Scientist: A tryptophan on an exposed strand marks this site on the molybdopterin nucleotidyltransferase from Candidatus Bipolaricaulota.

The target sequence is: MKVVAVIGHKGAGKTTFLRELIPVLIERGHRVGTAKHVAPDVEPDHLGKDTQLHREAGAERVLLYSDRHGALFWDHEGTPLKDYLDRYMADLDLVLLEGFKTSDYPKIEVYRSGEPLAGRIPVLAVVSDRPVRVPDGTEVLPLDPEAVADFLEAEILSP

The starting minibinder, 66 residues long, is: GPMEMTVYVEHGNRAYLLQSVLEDPEEQEAYLDRAFVLFDDEVDGSEGLAAFTDFNDRLFEEDLRQ

Here is the predicted structure of the unmutated complex.
Amino acid sequence: MKVVAVIGHKGAGKTTFLRELIPVLIERGHRVGTAKHVAPDVEPDHLGKDTQLHREAGAERVLLYSDRHGALFWDHEGTPLKDYLDRYMADLDLVLLEGFKTSDYPKIEVYRSGEPLAGRIPVLAVVSDRPVRVPDGTEVLPLDPEAVADFLEAEILSP
Amino acid sequence: GPMEMTVYVEHGNRAYLLQSVLEDPEEQEAYLDRAFVLFDDEVDGSEGLAAFTDFNDRLFEEDLRQ
């Protein structure tokens, strides 16, 4: 299992790009997962119906299971993200993190304008449909999911 | 072929791991559209999570009615 963080300034187009990249990787036969941290705005009471009831009764972990779907809910208590990726996503080929720019994982930047993050955060590549200045040794890729999938296969997913 | 999608989300101190295996292209597209609301900078993260889990709950309900 390999991990890559997709980073970029707010409004750079990370979501649109991931939406196009993930289907390309899956069509090529890769098993892909994603990870995100969501900051709470309000007390999180919007769990699934049965999940909330079981957790209020003191269940440490709640599993929902059906023919095609599974869901697991628990309190992570500040356990490092790596531990959960290794435990729950190890059977995948690639995990794409949205953000996590301060992590030690390899990063690609989706760029649109302003100062690229690549100037202060080490990245493998900057994805852009326009000119961008990057540090020496940083790859610049077109805003093209097939080109980025080729890059990920060559640099991350290769045996 | 089938789409296998795994999504991990942290919300405060809570963790969610959601998995789906979808063979129907229309279901695959609907699932991706909803999963990517989580990544939309223009949507409040808690609202995006609520929308995705509500959609996921409906998928479970459909399977259980078989």
């Amino acid at each position: 299992m390999k991990v890559v963080a997709v980073i970029g300034h707010k409004g750079a187009g990370k979501t649109t790009f991931l939406r196009e990249l993930i289907p390309v990787l899956i069509e090529r036969g890769h098993r892909v997962g994603t990870a995100k941290h969501v900051a709470p705005d309000v007390e999180p009471d919007h769990l699934g119906k049965d999940t909330q009831l079981h957790r209020e009764a003191g269940a440490e972990r709640v599993l929902l299971y059906s023919d095609r779907h599974g869901a697991l809910f628990w309190d992570h208590e500040g356990t490092p993200l790596k531990d959960y990726l290794d435990r729950y996503m190890a059977d995948l080929d690639l995990v794409l993190l949205e953000g996590f720019k301060t992590s030690d994982y390899p990063k690609i930047e989706v760029y649109r304008s302003g100062e690229p993050l690549a100037g202060r955060i080490p990245v493998l590549a900057v994805v852009s449909d326009r000119p961008v200045r990057v540090p020496d040794g940083t790859e610049v890729l077109p805003l093209d999911p097939e080109a980025v999938a080729d890059f990920l296969e060559a640099e991350i997913l290769s045996p | 072929g089938p789409m296998e999608m795994t999504v991990y989300v942290e919300h405060g101190n809570r963790a969610y791991l959601l998995q789906s295996v979808l063979e129907d292209p229309e279901e695959q597209e609907a699932y991706l559209d909803r999963a990517f609301v989580l990544f939309d900078d223009e949507v409040d993260g808690s609202e995006g999570l609520a929308a995705f889990t509500d959609f996921n709950d409906r998928l479970f309900e459909e399977d259980l009615r078989q």

How do they fit together?

Colleague: Every structure and every effect on binding here comes from calculation rather than experiment. The binder's first strand pairs with the target backbone from Thr34 to Val38, and its second runs along the target strand bearing that tryptophan, Trp74. Binder helix 1 lies against the target helix containing Arg19, while helix 2 reaches the target loop around Ser66. This design is the current lead.

Scientist: What happens with A50I and D63F, both in helix 2?

Colleague: The pair is predicted to diminish binding, so the lead stays. Binder Ala50 rests against target His46, while Asp63 hydrogen-bonds to target Ser66 and the Arg68 backbone and forms a salt bridge with Arg68. Phenylalanine cannot supply those polar interactions, but the variant has no reliable modelled placement, and either mutation could be responsible.

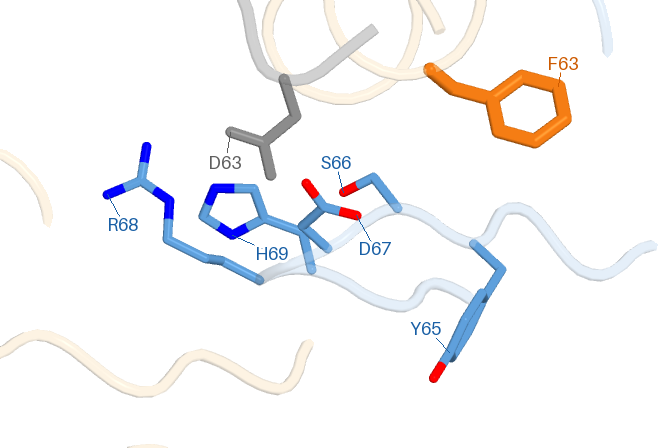
D63F is overlaid on the earlier design's pose near target Tyr65, Ser66, Asp67, Arg68 and His69, with the old side chain gray, the new one orange and target residues blue. The close-ups each come from a single predicted structure, whose polar contacts are dashed; the text goes by what most predictions agree on, which may be fewer bonds.

Scientist: And A15Y with A50R?

Colleague: This design is expected to be a weaker binder and is dropped. Ala15, on binder strand 2, pairs with the backbone of target Trp74 and tucks against Trp74 and His76. Tyrosine might crowd that spot, or arginine might suit the area by target His46 poorly. Without a dependable model of the complex, both are guesses.

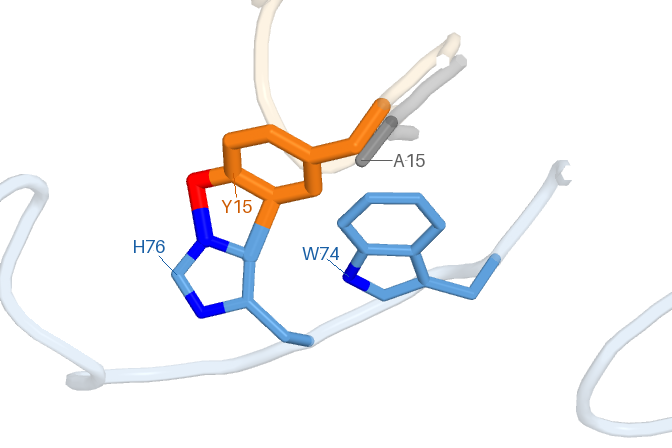
A15Y is shown with target Trp74 and His76.

Scientist: How about Y8S with D33I?

Colleague: The calculation disfavors them, and neither is kept. Tyr8, on binder strand 1, lies among target Ala35, Trp74, Leu81, Tyr84 and Met89, and Asp33 in helix 1 forms a salt bridge with target Arg19. Serine gives up a large ring and isoleucine a charge. Both losses could matter, though where this variant sits is uncertain.

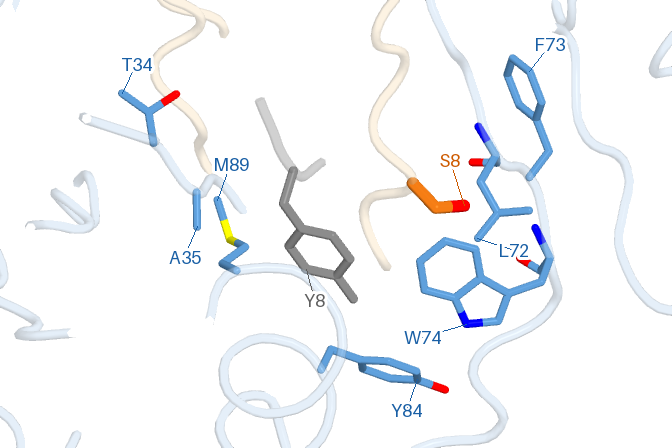
Y8S is overlaid on the earlier pose among target Thr34, Ala35, Leu72, Phe73, Trp74, Tyr84 and Met89.

Scientist: What does D33Y do alone?

Colleague: It is predicted to be deleterious, leaving the starting design as the current lead. No trustworthy bound arrangement emerges. A reasonable inference is that a bulky, neutral ring cannot replace the carboxylate facing the target's positively charged Arg19.

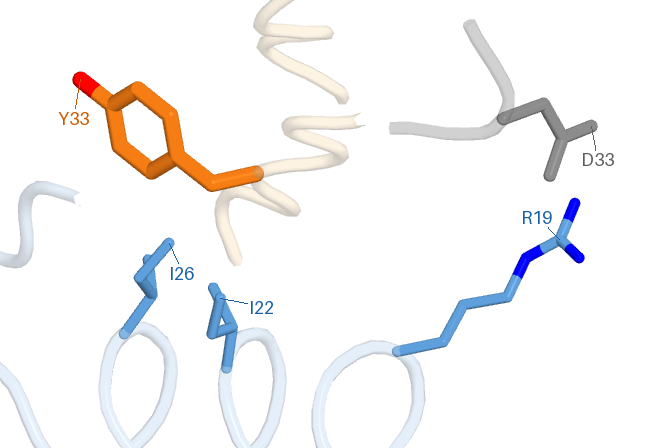
D33Y is overlaid on the earlier pose near target Arg19, Ile22 and Ile26.

Scientist: What about L18F with F60I?

Colleague: Together they are predicted to boost binding, and this becomes the current lead. On binder strand 2, Leu18 only grazes target Gly70 and Ala71, whereas Phe18 lies against Ala71 and Phe73. In helix 2, Ile60 retains the old ring's contacts with target Leu64, Tyr65, His69 and Gly70 but gives up Ser66 and Ala71. Binder Glu10 also stops packing against target His37. The new aromatic contact may outweigh these losses, although neither mutation is tested alone.

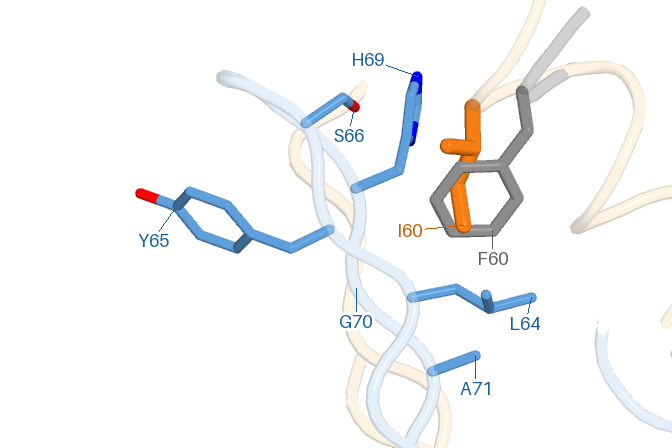
F60I is shown with target Leu64, Tyr65, Ser66, His69, Gly70 and Ala71.

Scientist: And N13Q with F36A?

Colleague: That combination is favored by the calculation, and both carry forward. In the loop between the binder's strands, Gln13 keeps asparagine's backbone hydrogen bond to target His76. In helix 1, Phe36 contacts target Thr15, Leu18, Arg19 and Ile22, while Ala36 reaches only Arg19. Elsewhere, binder His11 gains a hydrogen bond to target Asp41 and binder Leu32 meets target Pro23, while binder Thr6 leaves target Leu92. Perhaps the helix settles more easily without the ring, but the contacts do not clearly explain the gain.

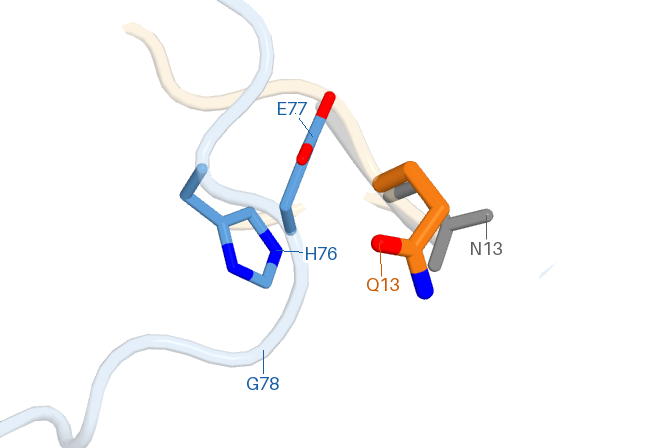
N13Q is shown with target His76, Glu77 and Gly78.

Scientist: How does Y8L fare?

Colleague: It is predicted to diminish binding, so Tyr8 stays. Leucine preserves the backbone bonds to target Thr34 and Lys36 and touches Ala35 and Met89, but misses Trp74, Leu81 and Tyr84. Among other shifts, binder His11 loses its bond to target Asp41. This suggests that the hydrophobic patch needs the reach and flat face of an aromatic ring.

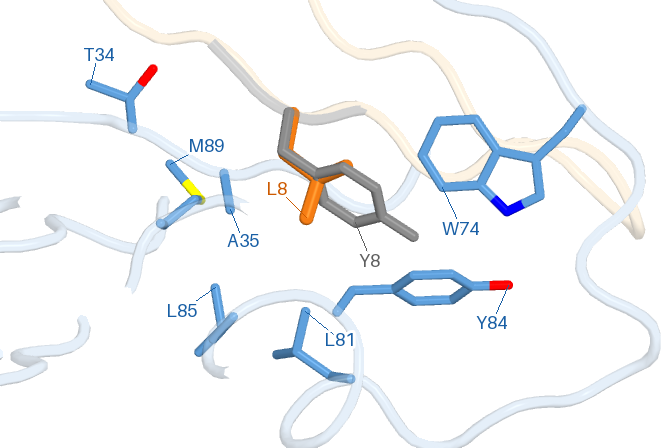
Y8L is shown with target Thr34, Ala35, Trp74, Leu81, Tyr84, Leu85 and Met89.

Scientist: What comes of A15M with L64M?

Colleague: A weaker binder is expected, and the lead is unchanged. Met15 contacts target Trp74 and His76 just as alanine does, while Met64 in helix 2 loosens leucine's contact with target Ser66. Hydrogen bonds from binder His11 to target Asp41 and binder Gly12 to target His76 disappear. The longer residue at 15 may disturb that turn, though its effect is not isolated.

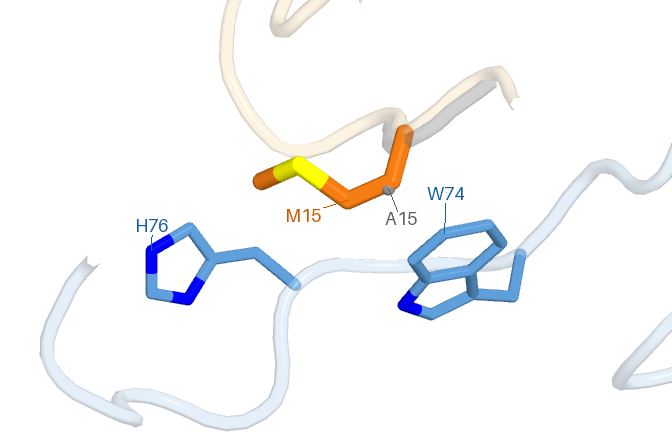
A15M is shown with target Trp74 and His76.

Scientist: And L17V with Q19K, both on strand 2?

Colleague: They are predicted to be deleterious and are set aside. Both positions keep their backbone pairing, Val17 still touches target Trp74 and Tyr88, and Lys19 adds a salt bridge to target Asp91. Binder Thr53 loses contact with target Phe73, and binder Arg14 comes near the similarly charged target Arg55. Those changes might offset the bridge, which can be worth little when exposed to water.

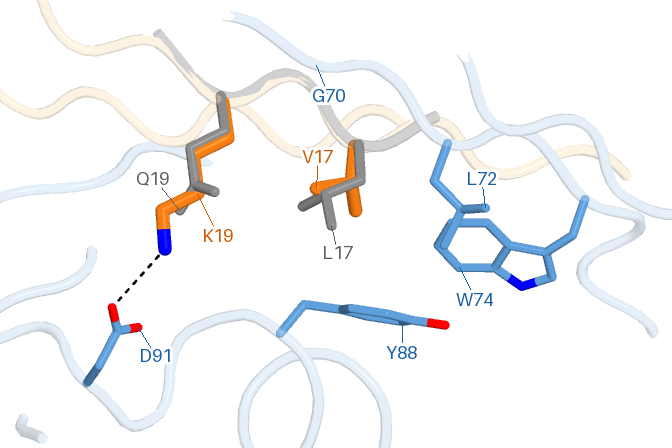
L17V and Q19K are shown with target Gly70, Leu72, Trp74, Tyr88 and Asp91.

Scientist: What about V9E with G45L?

Colleague: The calculation strongly disfavors this design, so the current lead stands. Val9 on binder strand 1 and Gly45 in helix 2 only brush the target around Val38, and the variant cannot be placed reliably. Charging a hydrophobic strand position or adding bulk at a glycine could upset the binder's own fold, but that is conjecture.

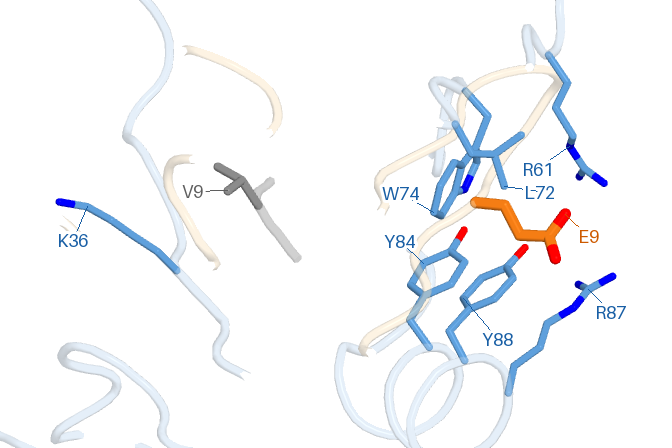
V9E is overlaid on the earlier pose with target Lys36, Arg61, Leu72, Trp74, Tyr84, Arg87 and Tyr88.

Scientist: How do Q13N and A35L do?

Colleague: They are predicted to be beneficial and become part of the current lead. The restored Asn13 keeps the backbone bond to target His76. In helix 1, Ala35 has no consistent target contact, and Leu35 just reaches target Ile22 and Thr34. Hydrogen bonds from binder His11, Leu38 and Asp40 are lost, so the contacts explain little. Since position 13 changes in opposite directions in two favored designs, its partner mutations may matter more, though neither is isolated.

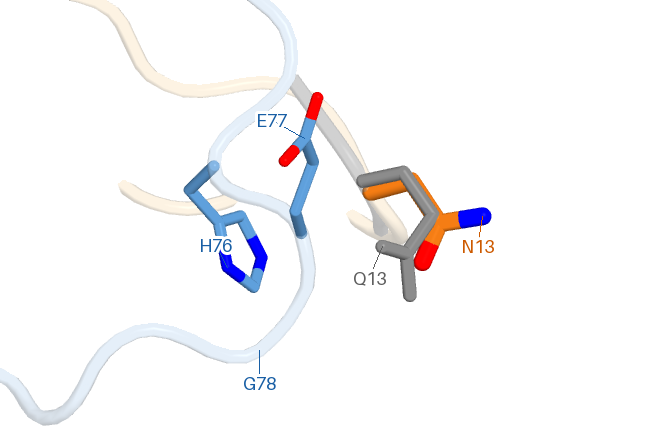
Q13N is shown with target His76, Glu77 and Gly78.

Scientist: And E4I with T6P, on strand 1?

Colleague: Binding is predicted to diminish, and neither is retained. Ile4 forfeits glutamate's salt bridge to target Arg31 and merely skims Val32. Pro6 keeps a backbone bond to target Thr34, with its packing shifted from Met89 to Leu92. The missing charge is one plausible cause. Another is proline, which lacks an amide hydrogen and generally fits strands poorly.

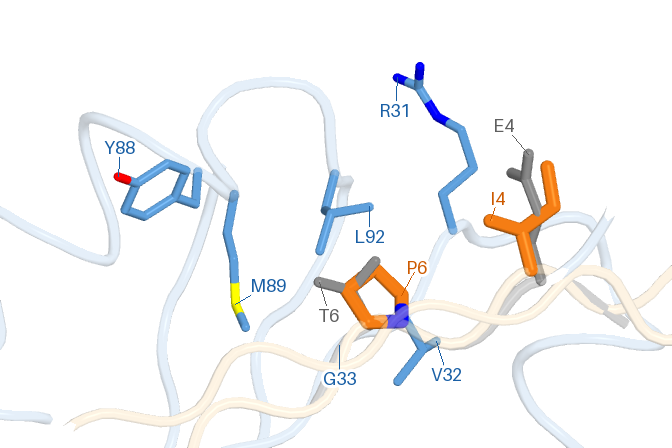
T6P and E4I are shown with target Arg31, Val32, Gly33, Tyr88, Met89 and Leu92.

Scientist: What happens with Y16F and L32D?

Colleague: This is expected to be a much weaker binder, so the lead holds. Phe16 on strand 2 keeps tyrosine's contact with target Phe73 and adds Leu47. In helix 1, Leu32 rests on target Arg19 and Pro23, which Asp32 hardly reaches. Binder Glu29 also loses its salt bridge to Arg19, and binder Arg14 comes off target Trp74. A short, charged residue at a packing position seems the likelier problem, although the mutations come together.

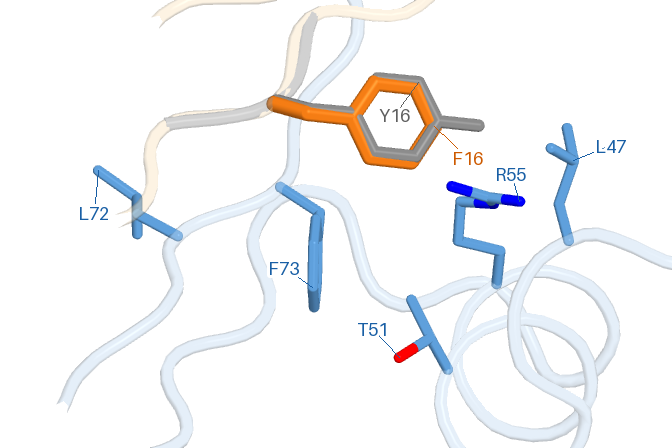
Y16F is shown with target Leu47, Thr51, Arg55, Leu72 and Phe73.

Scientist: What does D57L do?

Colleague: It is predicted to boost binding and joins the current lead. Asp57 in helix 2 makes only glancing contact with target Leu64, whereas Leu57 sits against target Phe73. Leucine probably helps by covering that ring with a nonpolar surface, avoiding the cost of drawing a carboxylate out of water.

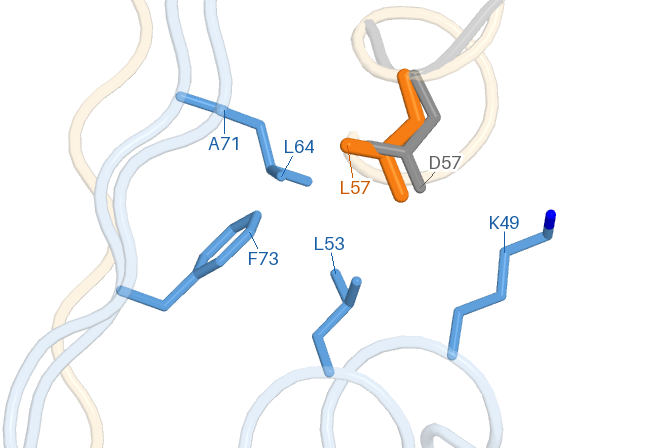
D57L is shown with target Lys49, Leu53, Leu64, Ala71 and Phe73.

Scientist: How about M3F with S20A?

Colleague: The pair is disfavored by the calculation and left behind. Phe3 on strand 1 touches target Ile26, as methionine does. Ala20 on strand 2 lacks serine's hydroxyl and loses the hydrogen bond and close contact with target His69. Binder Glu23 and Glu27 also lose interactions with target Arg68. A weakened polar network on that loop may outweigh new packing by binder Met5 and Leu22, but Phe3 could contribute too.

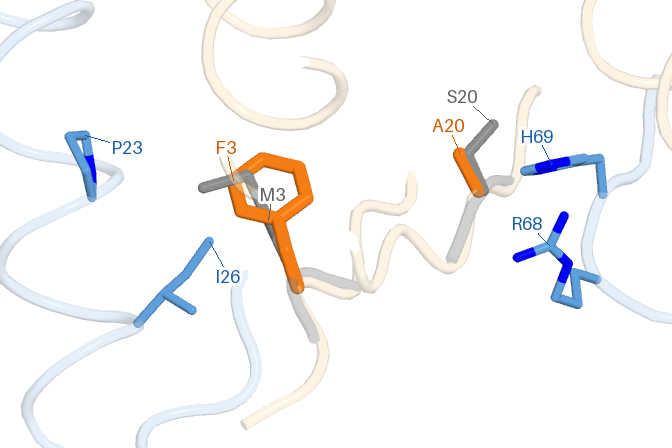
S20A and M3F are shown with target Pro23, Ile26, Arg68 and His69.

Scientist: And L59I?

Colleague: It is predicted to be about neutral, and the lead keeps Leu59. Either side chain reaches from helix 2 to target His69, suggesting that this contact tolerates a change in branching.

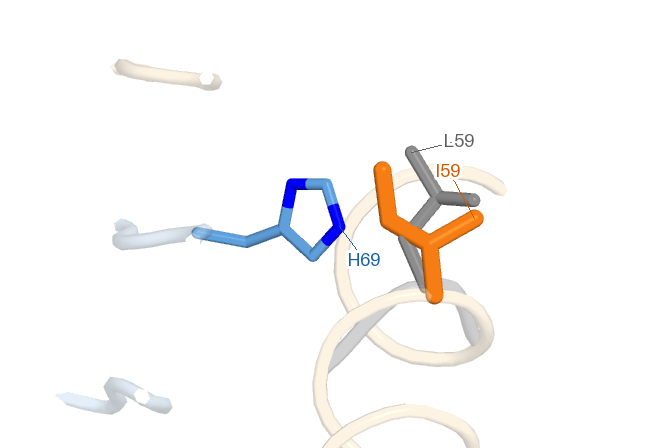
L59I is shown with target His69.

Scientist: What about D33Q?

Colleague: The mutation is predicted to be deleterious, so Asp33 remains. Gln33 scarcely meets target Arg19, and the salt bridge is gone. Binder Leu32 also slips off Arg19, and binder Arg14 off target Trp74. Glutamine is polar but uncharged, so together with the tyrosine variant and the design containing isoleucine, it points to a need for negative charge here.

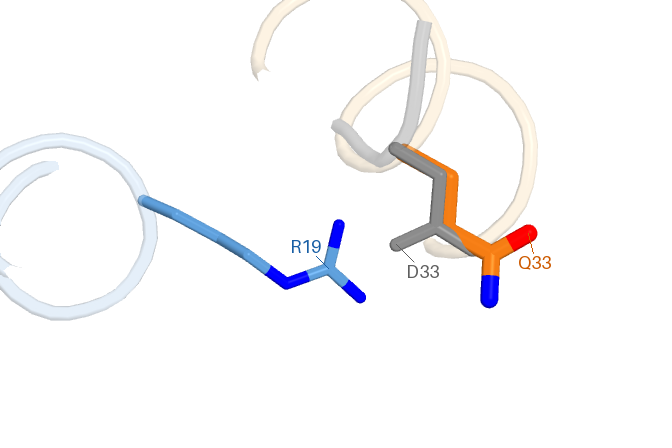
D33Q is shown with target Arg19.

Scientist: Which design is best overall?

Colleague: The one carrying L18F, A35L, F36A, D57L and F60I, which is expected to be a far stronger binder than the start.

Its sequence is: GPMEMTVYVEHGNRAYLFQSVLEDPEEQEAYLDRLAVLFDDEVDGSEGLAAFTDFNLRLIEEDLRQ

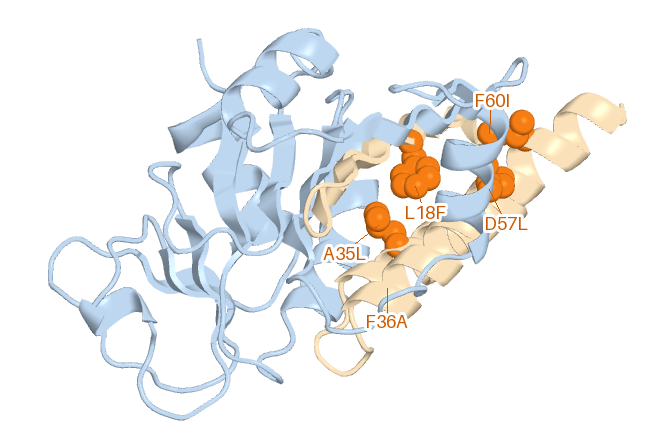
The whole final complex has the target in pale blue and the binder in pale orange, with side chains that differ from the start as orange spheres.

Scientist: So what does this target want from a binder?

Colleague: The predictions favor two strands paired with the target backbone, with an aromatic Tyr8 reaching target Trp74, Leu81 and Tyr84. They favor nonpolar cover for target Phe73, most clearly from binder Leu57 and possibly from Phe18, which comes with Ile60. At target Arg19, they prefer an acidic Asp33, apparently with hydrophobic Leu32 beside it. Binder position 59 accepts leucine or isoleucine.

Evidence from paired mutations is less certain, but supports small residues at binder positions 15 and 36, leucine at 35, and polar partners at the edges: Glu4 for target Arg31, Ser20 for target His69, and Asp63 for target Ser66 and Arg68. On the same tentative basis, avoid proline at binder position 6, acidic residues at 9 or 32, and bulk at 45 or 50. The most direct predicted warnings are against removing the ring at 8 or the charge at 33.